# Designing a nanobody against Wag31

The target was the mycobacterial cell wall synthesis protein Wag31.

Target sequence: MGRILTAEQVSDAAFAKPPRGKFGYNEDEVDAFLDLVETALRYPTGRTLTPEDVRNAAFSDPPRGERGYNRDEVDAFLNLLEEEIRRRVTGIPRNTQPARPWNR

Starting nanobody, numbered sequentially along the chain: QVQLQESGGGLVQAGGSLRLSCVASGRNVRILAMVWFRQAPGKERKFVAAIFRGITDYAESVKGRFTISRDNAKNTVHLQMNSLKPEDTAVYYCHSSDRKLRREYWGKGTQVTVSS

Here is the predicted structure of the unmutated complex.
């Protein structure tokens, strides 16, 4: 049985602040990227977005005075998104590894 | 309070080209991602293309014919539409959203009509 990540789950994703003394990812950039991916999940037929686009997404530091989103949590969520996009491109789940949980 | 305004639609013969623009305005406007949708009469609204920085995504029906781009001003996104077909006839809408405010922004649309 394969895992399925839905547009609603992307819309509802939330990320903790980074550990004390560290900066996370720029929140606006992460939010905008997730909006792009959510659209791809909601309108899935014949899309050109690739798992590599998700894997290679990069985000700036937050603006001064903002802490950003926890990088580990965003990265873990991006891994789930990459797997989901790959599954949709192939049309059949082929993942033989255990499903990874992700946390909010 | 983001306002989106499309322009560049019109009547064109099959095989022709049009360039649509979507300009975002309002206080403290910063649009990082933009999506184009289209809606033909009596049909559901359908995804056309999306852009975030250097990442683009296209519906298969427009792949290779349409190109989405963002100029350096970052408040304007373009849709270059080449090799137009009658089935591309629709009202084209630009769309953006803000996850934090749970707000969606839609333009009023621009008509594209492709004649045989």
């Amino acid at each position: 049985m394969g895992r399925i990540l839905t547009a609603e789950q992307v819309s509802d994703a939330a990320f903790a602040k980074p550990p004390r003394g560290k900066f996370g990812y720029n929140e606006d950039e992460v939010d905008a990227f997730l909006d792009l991916v959510e659209t791809a999940l909601r309108y899935p037929t014949g899309r050109t977005l690739t798992p590599e686009d998700v894997r290679n997404a990069a985000f700036s530091d937050p603006p001064r005075g903002e802490r950003g989103y926890n990088r580990d949590e965003v990265d873990a969520f991006l891994n789930l998104l990459e797997e989901e996009i790959r599954r949709r491109v192939t049309g059949i789940p082929r993942n033989t590894q255990p499903a990874r949980p992700w946390n909010r | 309070q983001v306002q989106l305004q499309e322009s560049g639609g019109g009547l064109v013969q099959a095989g022709g080209s049009l360039r649509l623009s979507c300009v975002a305005s309002g206080r403290n406007v910063r649009i990082l991602a933009m999506v184009w949708f289209r809606q033909a009469p009596g049909k559901e609204r359908k995804f056309v293309a999306a852009i975030f920085r250097g990442i683009t995504d296209y519906a298969e029906s427009v792949k290779g014919r349409f190109t989405i781009s963002r100029d350096n001003a970052k408040n304007t996104v373009h849709l270059q539409m080449n090799s137009l077909k009658p089935e591309d006839t629709a009202v084209y809408y630009c769309h953006s959203s803000d996850r934090k405010l749970r707000r969606e922004y839609w333009g009023k649309g621009t008509q594209v009509t492709v004649s045989s």

All structures and binding changes described here came from computational prediction, not measurement.

## 1. D57I

The binder's D57, in CDR2, lay against target R47 and L49. It formed a salt bridge with R47 and hydrogen bonds to T48 and the backbone of the T48–L49 stretch.

D57I was predicted to weaken binding, and the starting sequence remained the working design. The variant could not be placed reliably on the target. Isoleucine cannot make those polar interactions, and with the neighbouring residues unchanged, apparently nothing compensated.

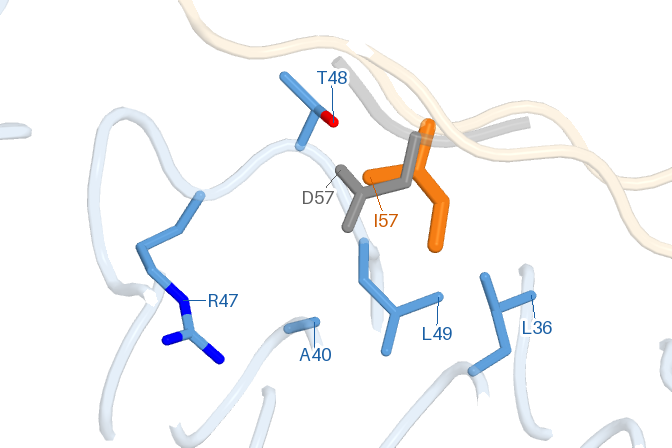
D57I near target L36, A40, R47, T48 and L49, with the old side chain gray, the new one orange and the target's residues blue. Here and below, any dashes link polar atoms that lie close in one sampled model; the description keeps to bonds found in a majority of the models.

## 2. R30H+Y58W

In CDR1, R30 formed a salt bridge with target D28. In CDR2, Y58 rested on target T48 and hydrogen-bonded to it through the main chain.

R30H+Y58W was an affinity-reducing change in the prediction and was dropped. Its position on the target was uncertain. Mostly neutral histidine may have forfeited the salt bridge, or tryptophan may have fitted poorly, but the effects could not be separated.

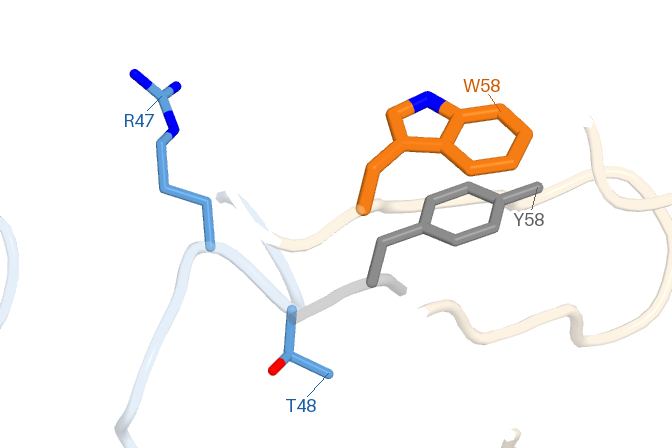
Y58W beside target R47 and T48.

## 3. S97N

S97, in CDR3, made a hydrogen bond to D35 on a target helix.

The substitution tended to leave predicted binding alone and was not kept. N97 packed against target D35 without the hydrogen bond, so one modest contact seems to have replaced another.

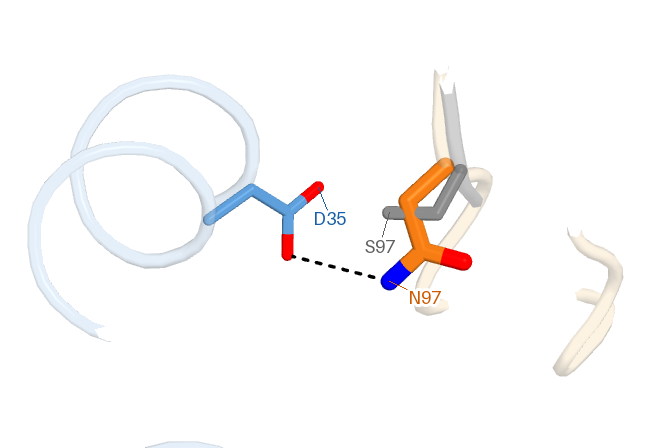
S97N next to target D35.

## 4. L32V+I55W

L32, in CDR1, touched target D28, E29 and A32, while I55, in CDR2, sat against target F33, L36 and D53.

The L32V+I55W form was expected to grip about as tightly as the working design, which stayed unchanged. V32 reached only target A32, and W55 exchanged target F33 for L49. Nearby, the binder's A33 picked up target L36, and framework contacts were both made and lost. The gains and losses may simply have cancelled.

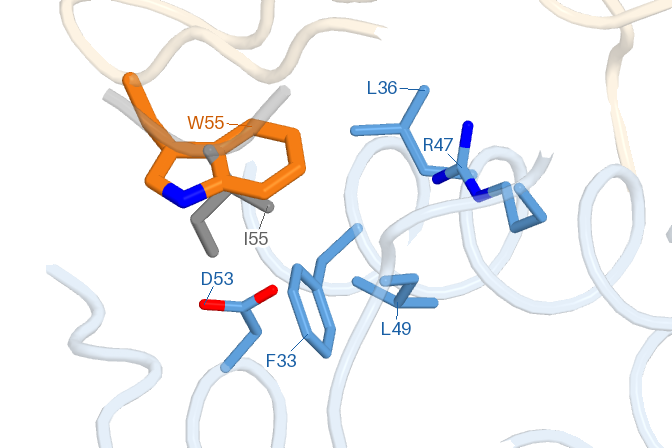
I55W among target F33, L36, R47, L49 and D53.

## 5. V35F+S97R

V35, in CDR1, only grazed target T39, and S97 still had its hydrogen bond to target D35.

Predicted affinity rose above that of the working design, and both substitutions were carried forward. F35 lay across target D35, L36 and T39. R97 packed on target D35, hydrogen-bonded to T39 and formed a salt bridge with E38, despite approaching the positive R42. Elsewhere, the binder's R102 paired with target D12. The ring plausibly filled spare room over the helix while arginine complemented its acidic surface, though neither was tested alone.

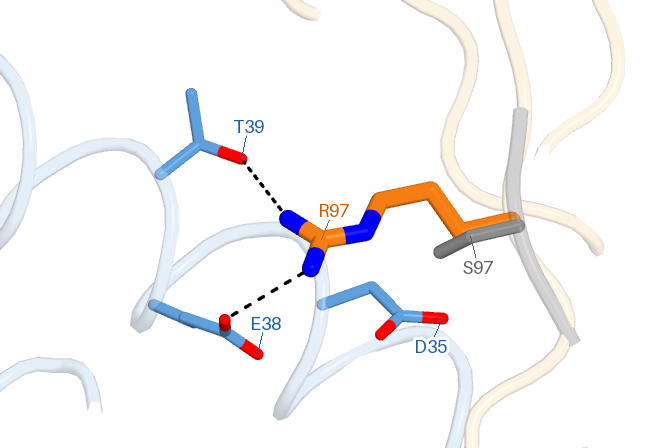
S97R with target D35, E38 and T39.

## 6. D57W+R99M+R102S

D57 held the target's R47–L49 loop. In CDR3, R99 formed a salt bridge with target D31, packed on L34 and D35, and hydrogen-bonded to the backbone of V10 and A13. The binder's R102 engaged target S11 and D12.

Introducing all three brought a steep decline in predicted binding, and they were discarded. No dependable arrangement of the complex emerged. Removing charged partners on both sides of the interface was probably too costly, although no single substitution could be blamed.

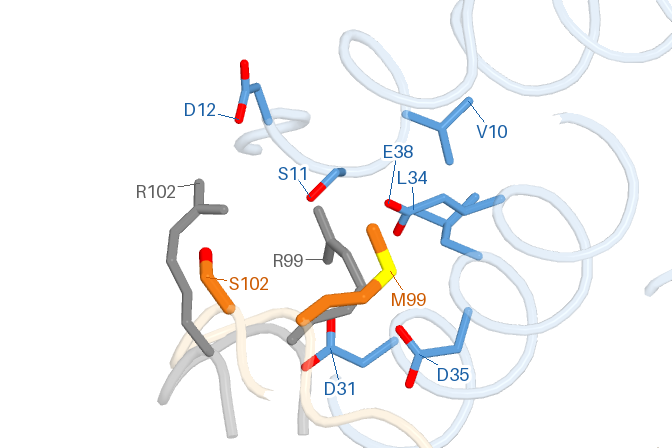
R99M and R102S near target V10, S11, D12, D31, L34, D35 and E38.

## 7. Y58G

The binder's Y58 packed against target T48, and its backbone made a hydrogen bond to the same residue.

Y58G was predicted to weaken binding greatly and was set aside. G58 only brushed target G46 and R47, while the binder's D57 lost target L49 and its K63 lost target T48. The ring may have been steadying the loop in the arrangement that D57 required.

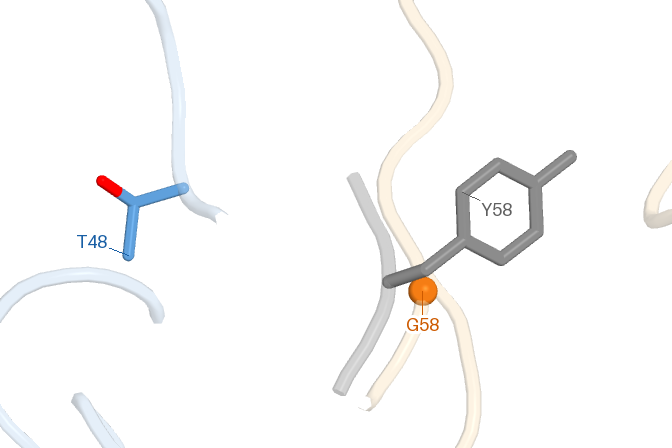
Y58G beside target T48.

## 8. A33Y+F35Y+I55K

All three binder residues touched target L36. F35 also covered target D35 and T39, and I55 met target F33 and D53.

For the modelled complex, this was a strongly affinity-reducing change, and it was not adopted. The binding geometry was left unresolved. Added bulk at 33, a hydroxyl at 35 or a charge at 55 could each have clashed with the largely nonpolar patch around target L36.

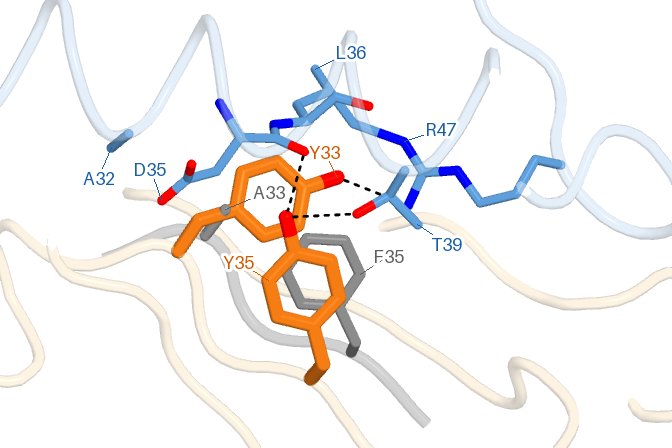
F35Y and A33Y near target A32, D35, L36, T39 and R47.

## 9. D57N+R99T

The binder's D57 and R99 formed salt bridges with target R47 and D31 respectively, and each also hydrogen-bonded to the target's backbone.

This pair worsened predicted binding sharply, so the working design stood. The variant had no trustworthy placement. Asparagine keeps the shape of aspartate without its charge, and threonine has neither the charge nor the reach of arginine, so losing both ion pairs was a likely cause.

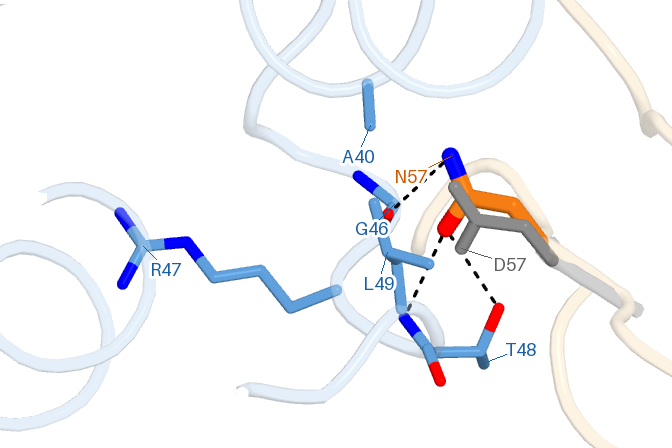
D57N alongside target A40, G46, R47, T48 and L49.

## 10. A33H+R97H

The binder's A33 touched target L36, and its R97 reached target D35, E38 and T39.

The A33H+R97H form was computed to grip far less tightly and was abandoned. With the complex poorly defined, no new contacts could be assigned. Histidine may have been too bulky at 33, or a poor substitute for the arginine paired with target E38.

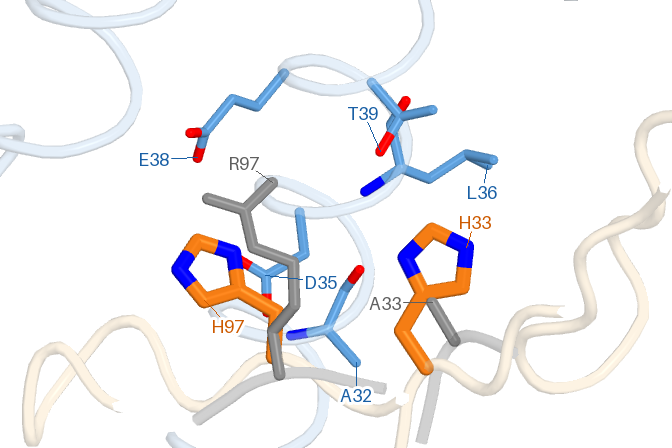
R97H and A33H near target A32, D35, L36, E38 and T39.

## 11. F52Y

F52, in CDR2, packed on the target helix at A32, F33 and L36.

The variant's predicted affinity climbed above that of the working design, and Y52 was kept. Tyrosine retained target A32 and F33, traded L36 for E29, and made a hydrogen bond to the E29 backbone. This substitution came alone, and its benefit probably lay in adding a polar anchor while preserving aromatic packing.

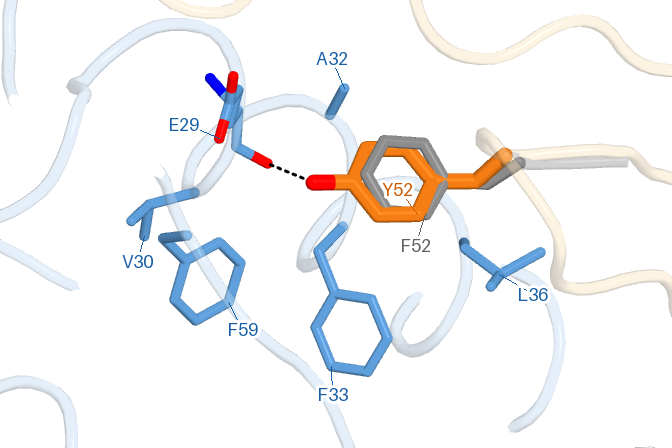
F52Y with target E29, V30, A32, F33, L36 and F59.

## 12. F35L+R102Q

The binder's F35 spanned target D35, L36 and T39, whereas its R102 now made only glancing contact with target S11 and D12.

Introducing the pair gave a large drop in predicted binding, and neither was retained. L35 touched only target T39, and Q102 found no stable partner. New contacts from the binder's A50 to target L36 and from R97 to target S11 did not compensate. Losing the broad ring was a plausible cause, but losing a positive charge may also have mattered.

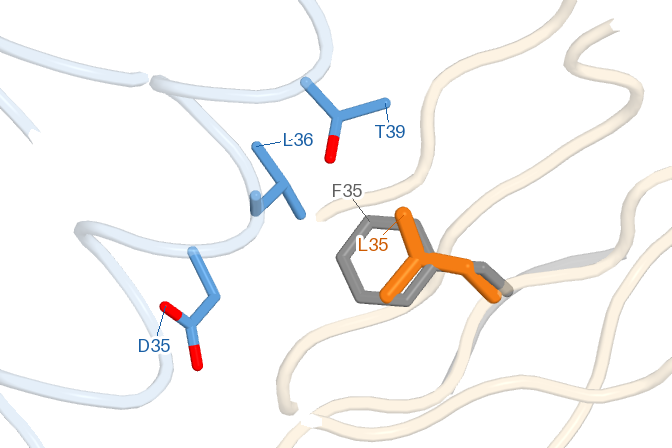
F35L against target D35, L36 and T39.

## 13. A33T+I55L

The binder's A33 now rested on target A32, and I55 on target F33, L36 and D53.

A33T+I55L was predicted to strengthen binding and joined the working design. T33 hydrogen-bonded to the backbone of target A32 and packed on L36. L55 exchanged target F33 for L49, and the binder's L32 lost its contacts. Threonine seemed small enough to fit while adding a hydroxyl, and leucine kept its site nonpolar, but the credit could not be divided.

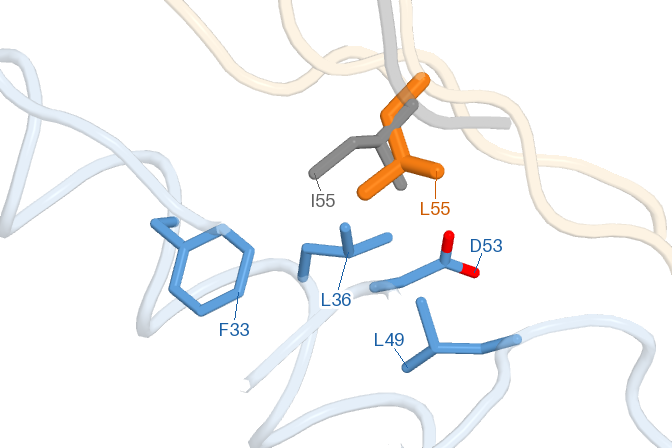
I55L among target F33, L36, L49 and D53.

## 14. R99E

The binder's R99 still paired with target D31, lay along L34 and D35, and bonded to the backbone of V10 and A13.

In the modelled complex, R99E was an affinity-reducing change, so arginine stayed. E99 still touched target D31 and D35, but it lost the salt bridge and hydrogen bonds and sat near the negative charges of D35 and E38. This acidic surface most likely needed a long, positive hydrogen-bond donor.

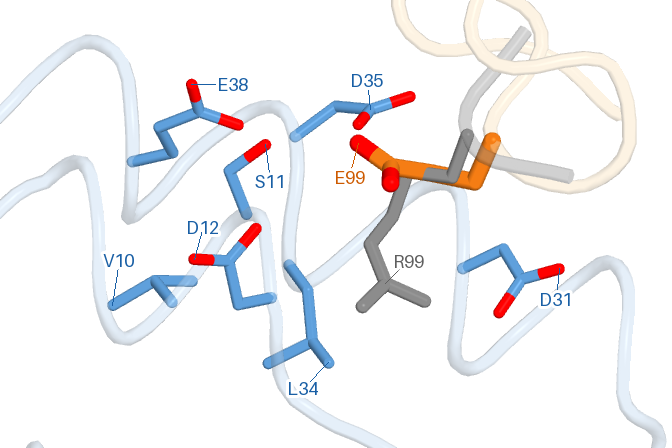
R99E near target V10, S11, D12, D31, L34, D35 and E38.

## 15. T56W+D57I+Y58G

In CDR2, T56 hardly touched target T48. D57 had its salt bridge to target R47 and hydrogen bonds along T48–L49, and Y58 bonded to target T48 through its backbone.

Together, the three improved predicted binding and were carried forward. W56 packed on target R47 and hydrogen-bonded to it through the main chain. I57 nestled among target L36, T39, A40, T45, T48 and L49, while G58 paired with the backbone of target G46 and R47.

D57I and Y58G had each lowered predicted binding alone in earlier designs. Here the segment apparently settled against the target loop in a new way, with glycine perhaps letting isoleucine bury itself and tryptophan taking over at target R47.

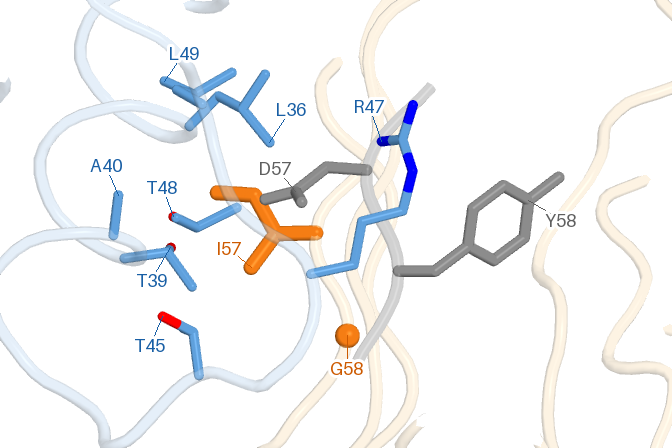
D57I and Y58G with target L36, T39, A40, T45, R47, T48 and L49.

## 16. W56Q+A59N+R102N

The binder's W56 lay on target R47. A59, also in CDR2, skimmed target P44, T45 and G46, and the binder's R102 scarcely reached target D12.

This form was expected to grip less tightly and was not taken up. Q56 left target R47, N59 only grazed target P44, and N102 had no lasting contact. The binder's L55 and I57 both lost target L49. Removing tryptophan may have loosened the segment, though the other substitutions could have contributed.

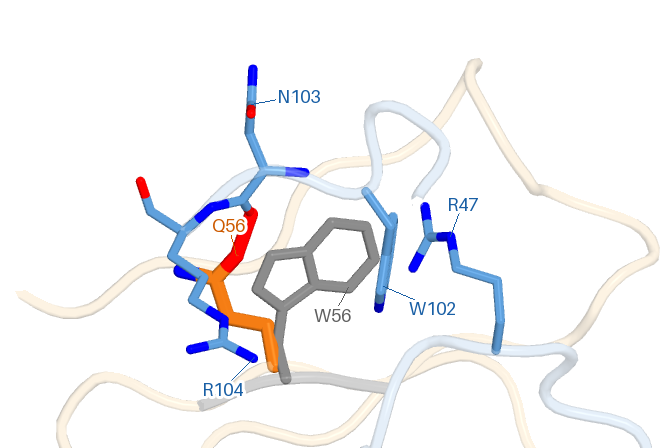
W56Q near target R47, W102, N103 and R104.

## 17. I51M+L55A+G58L

In CDR2, I51 brushed target L36, L55 packed on target F33, L36, L49 and D53, and G58 paired with the backbone of target G46 and R47.

Predicted affinity sank far below that of the working design, which was retained. M51 remained marginal, and A55 hardly reached the leucine's former partners. L58 kept the backbone bonds and packed on target R47, but the binder's I57 and E60 lost target T45. An underfilled site at 55 was a likely cause, possibly compounded by bulk at 58.

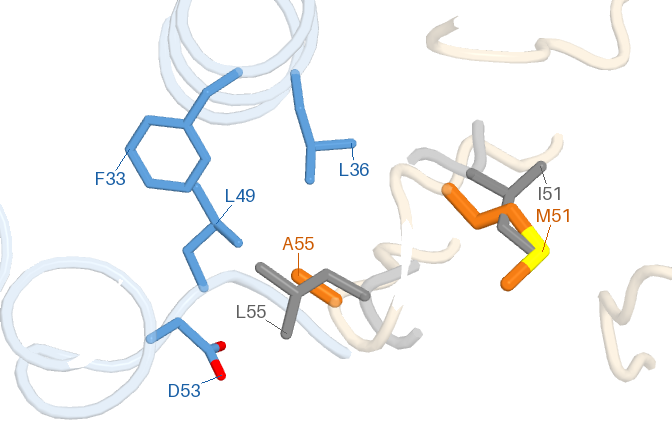
L55A and I51M near target F33, L36, L49 and D53.

## The resulting design

The best design came from step 15 and carried A33T+V35F+F52Y+I55L+T56W+D57I+Y58G+S97R. It was predicted to bind far better than the starting nanobody, with a confidently modelled interface.

Final sequence: QVQLQESGGGLVQAGGSLRLSCVASGRNVRILTMFWFRQAPGKERKFVAAIYRGLWIGAESVKGRFTISRDNAKNTVHLQMNSLKPEDTAVYYCHSRDRKLRREYWGKGTQVTVSS

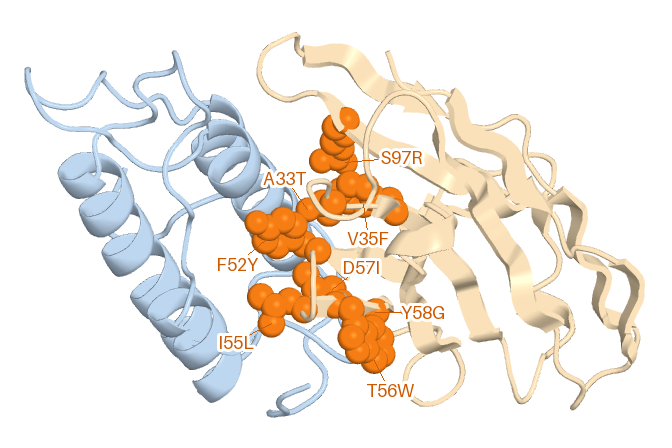
The whole final complex, with the target pale blue, the binder pale orange and the side chains that differ from the start as orange spheres.

## What this target wants from a binder

The predictions favored nonpolar packing around target F33, L36, T39 and L49, supplied by the binder's F35, L55 and I57, with framework F37 and F47 against target Y43. Small, polar T33 and aromatic Y52 added hydrogen bonds to the helix backbone. Along the target's G46–L49 loop, W56, I57 and G58 were favored as a unit.

The target's acidic residues called for long, positive side chains. The binder's R97 paired with target E38, R99 with D31, K100 with E27, D28 and D31, R53 with E29, and R27 with D28.

The predictions argued most directly against an acid at binder position 99 and against making D57I or Y58G alone. Less certainly, because these came in combinations, they disfavored rings at 33, replacing F35 or W56, a tiny or charged residue at 55, and stripping positive charge from CDR3.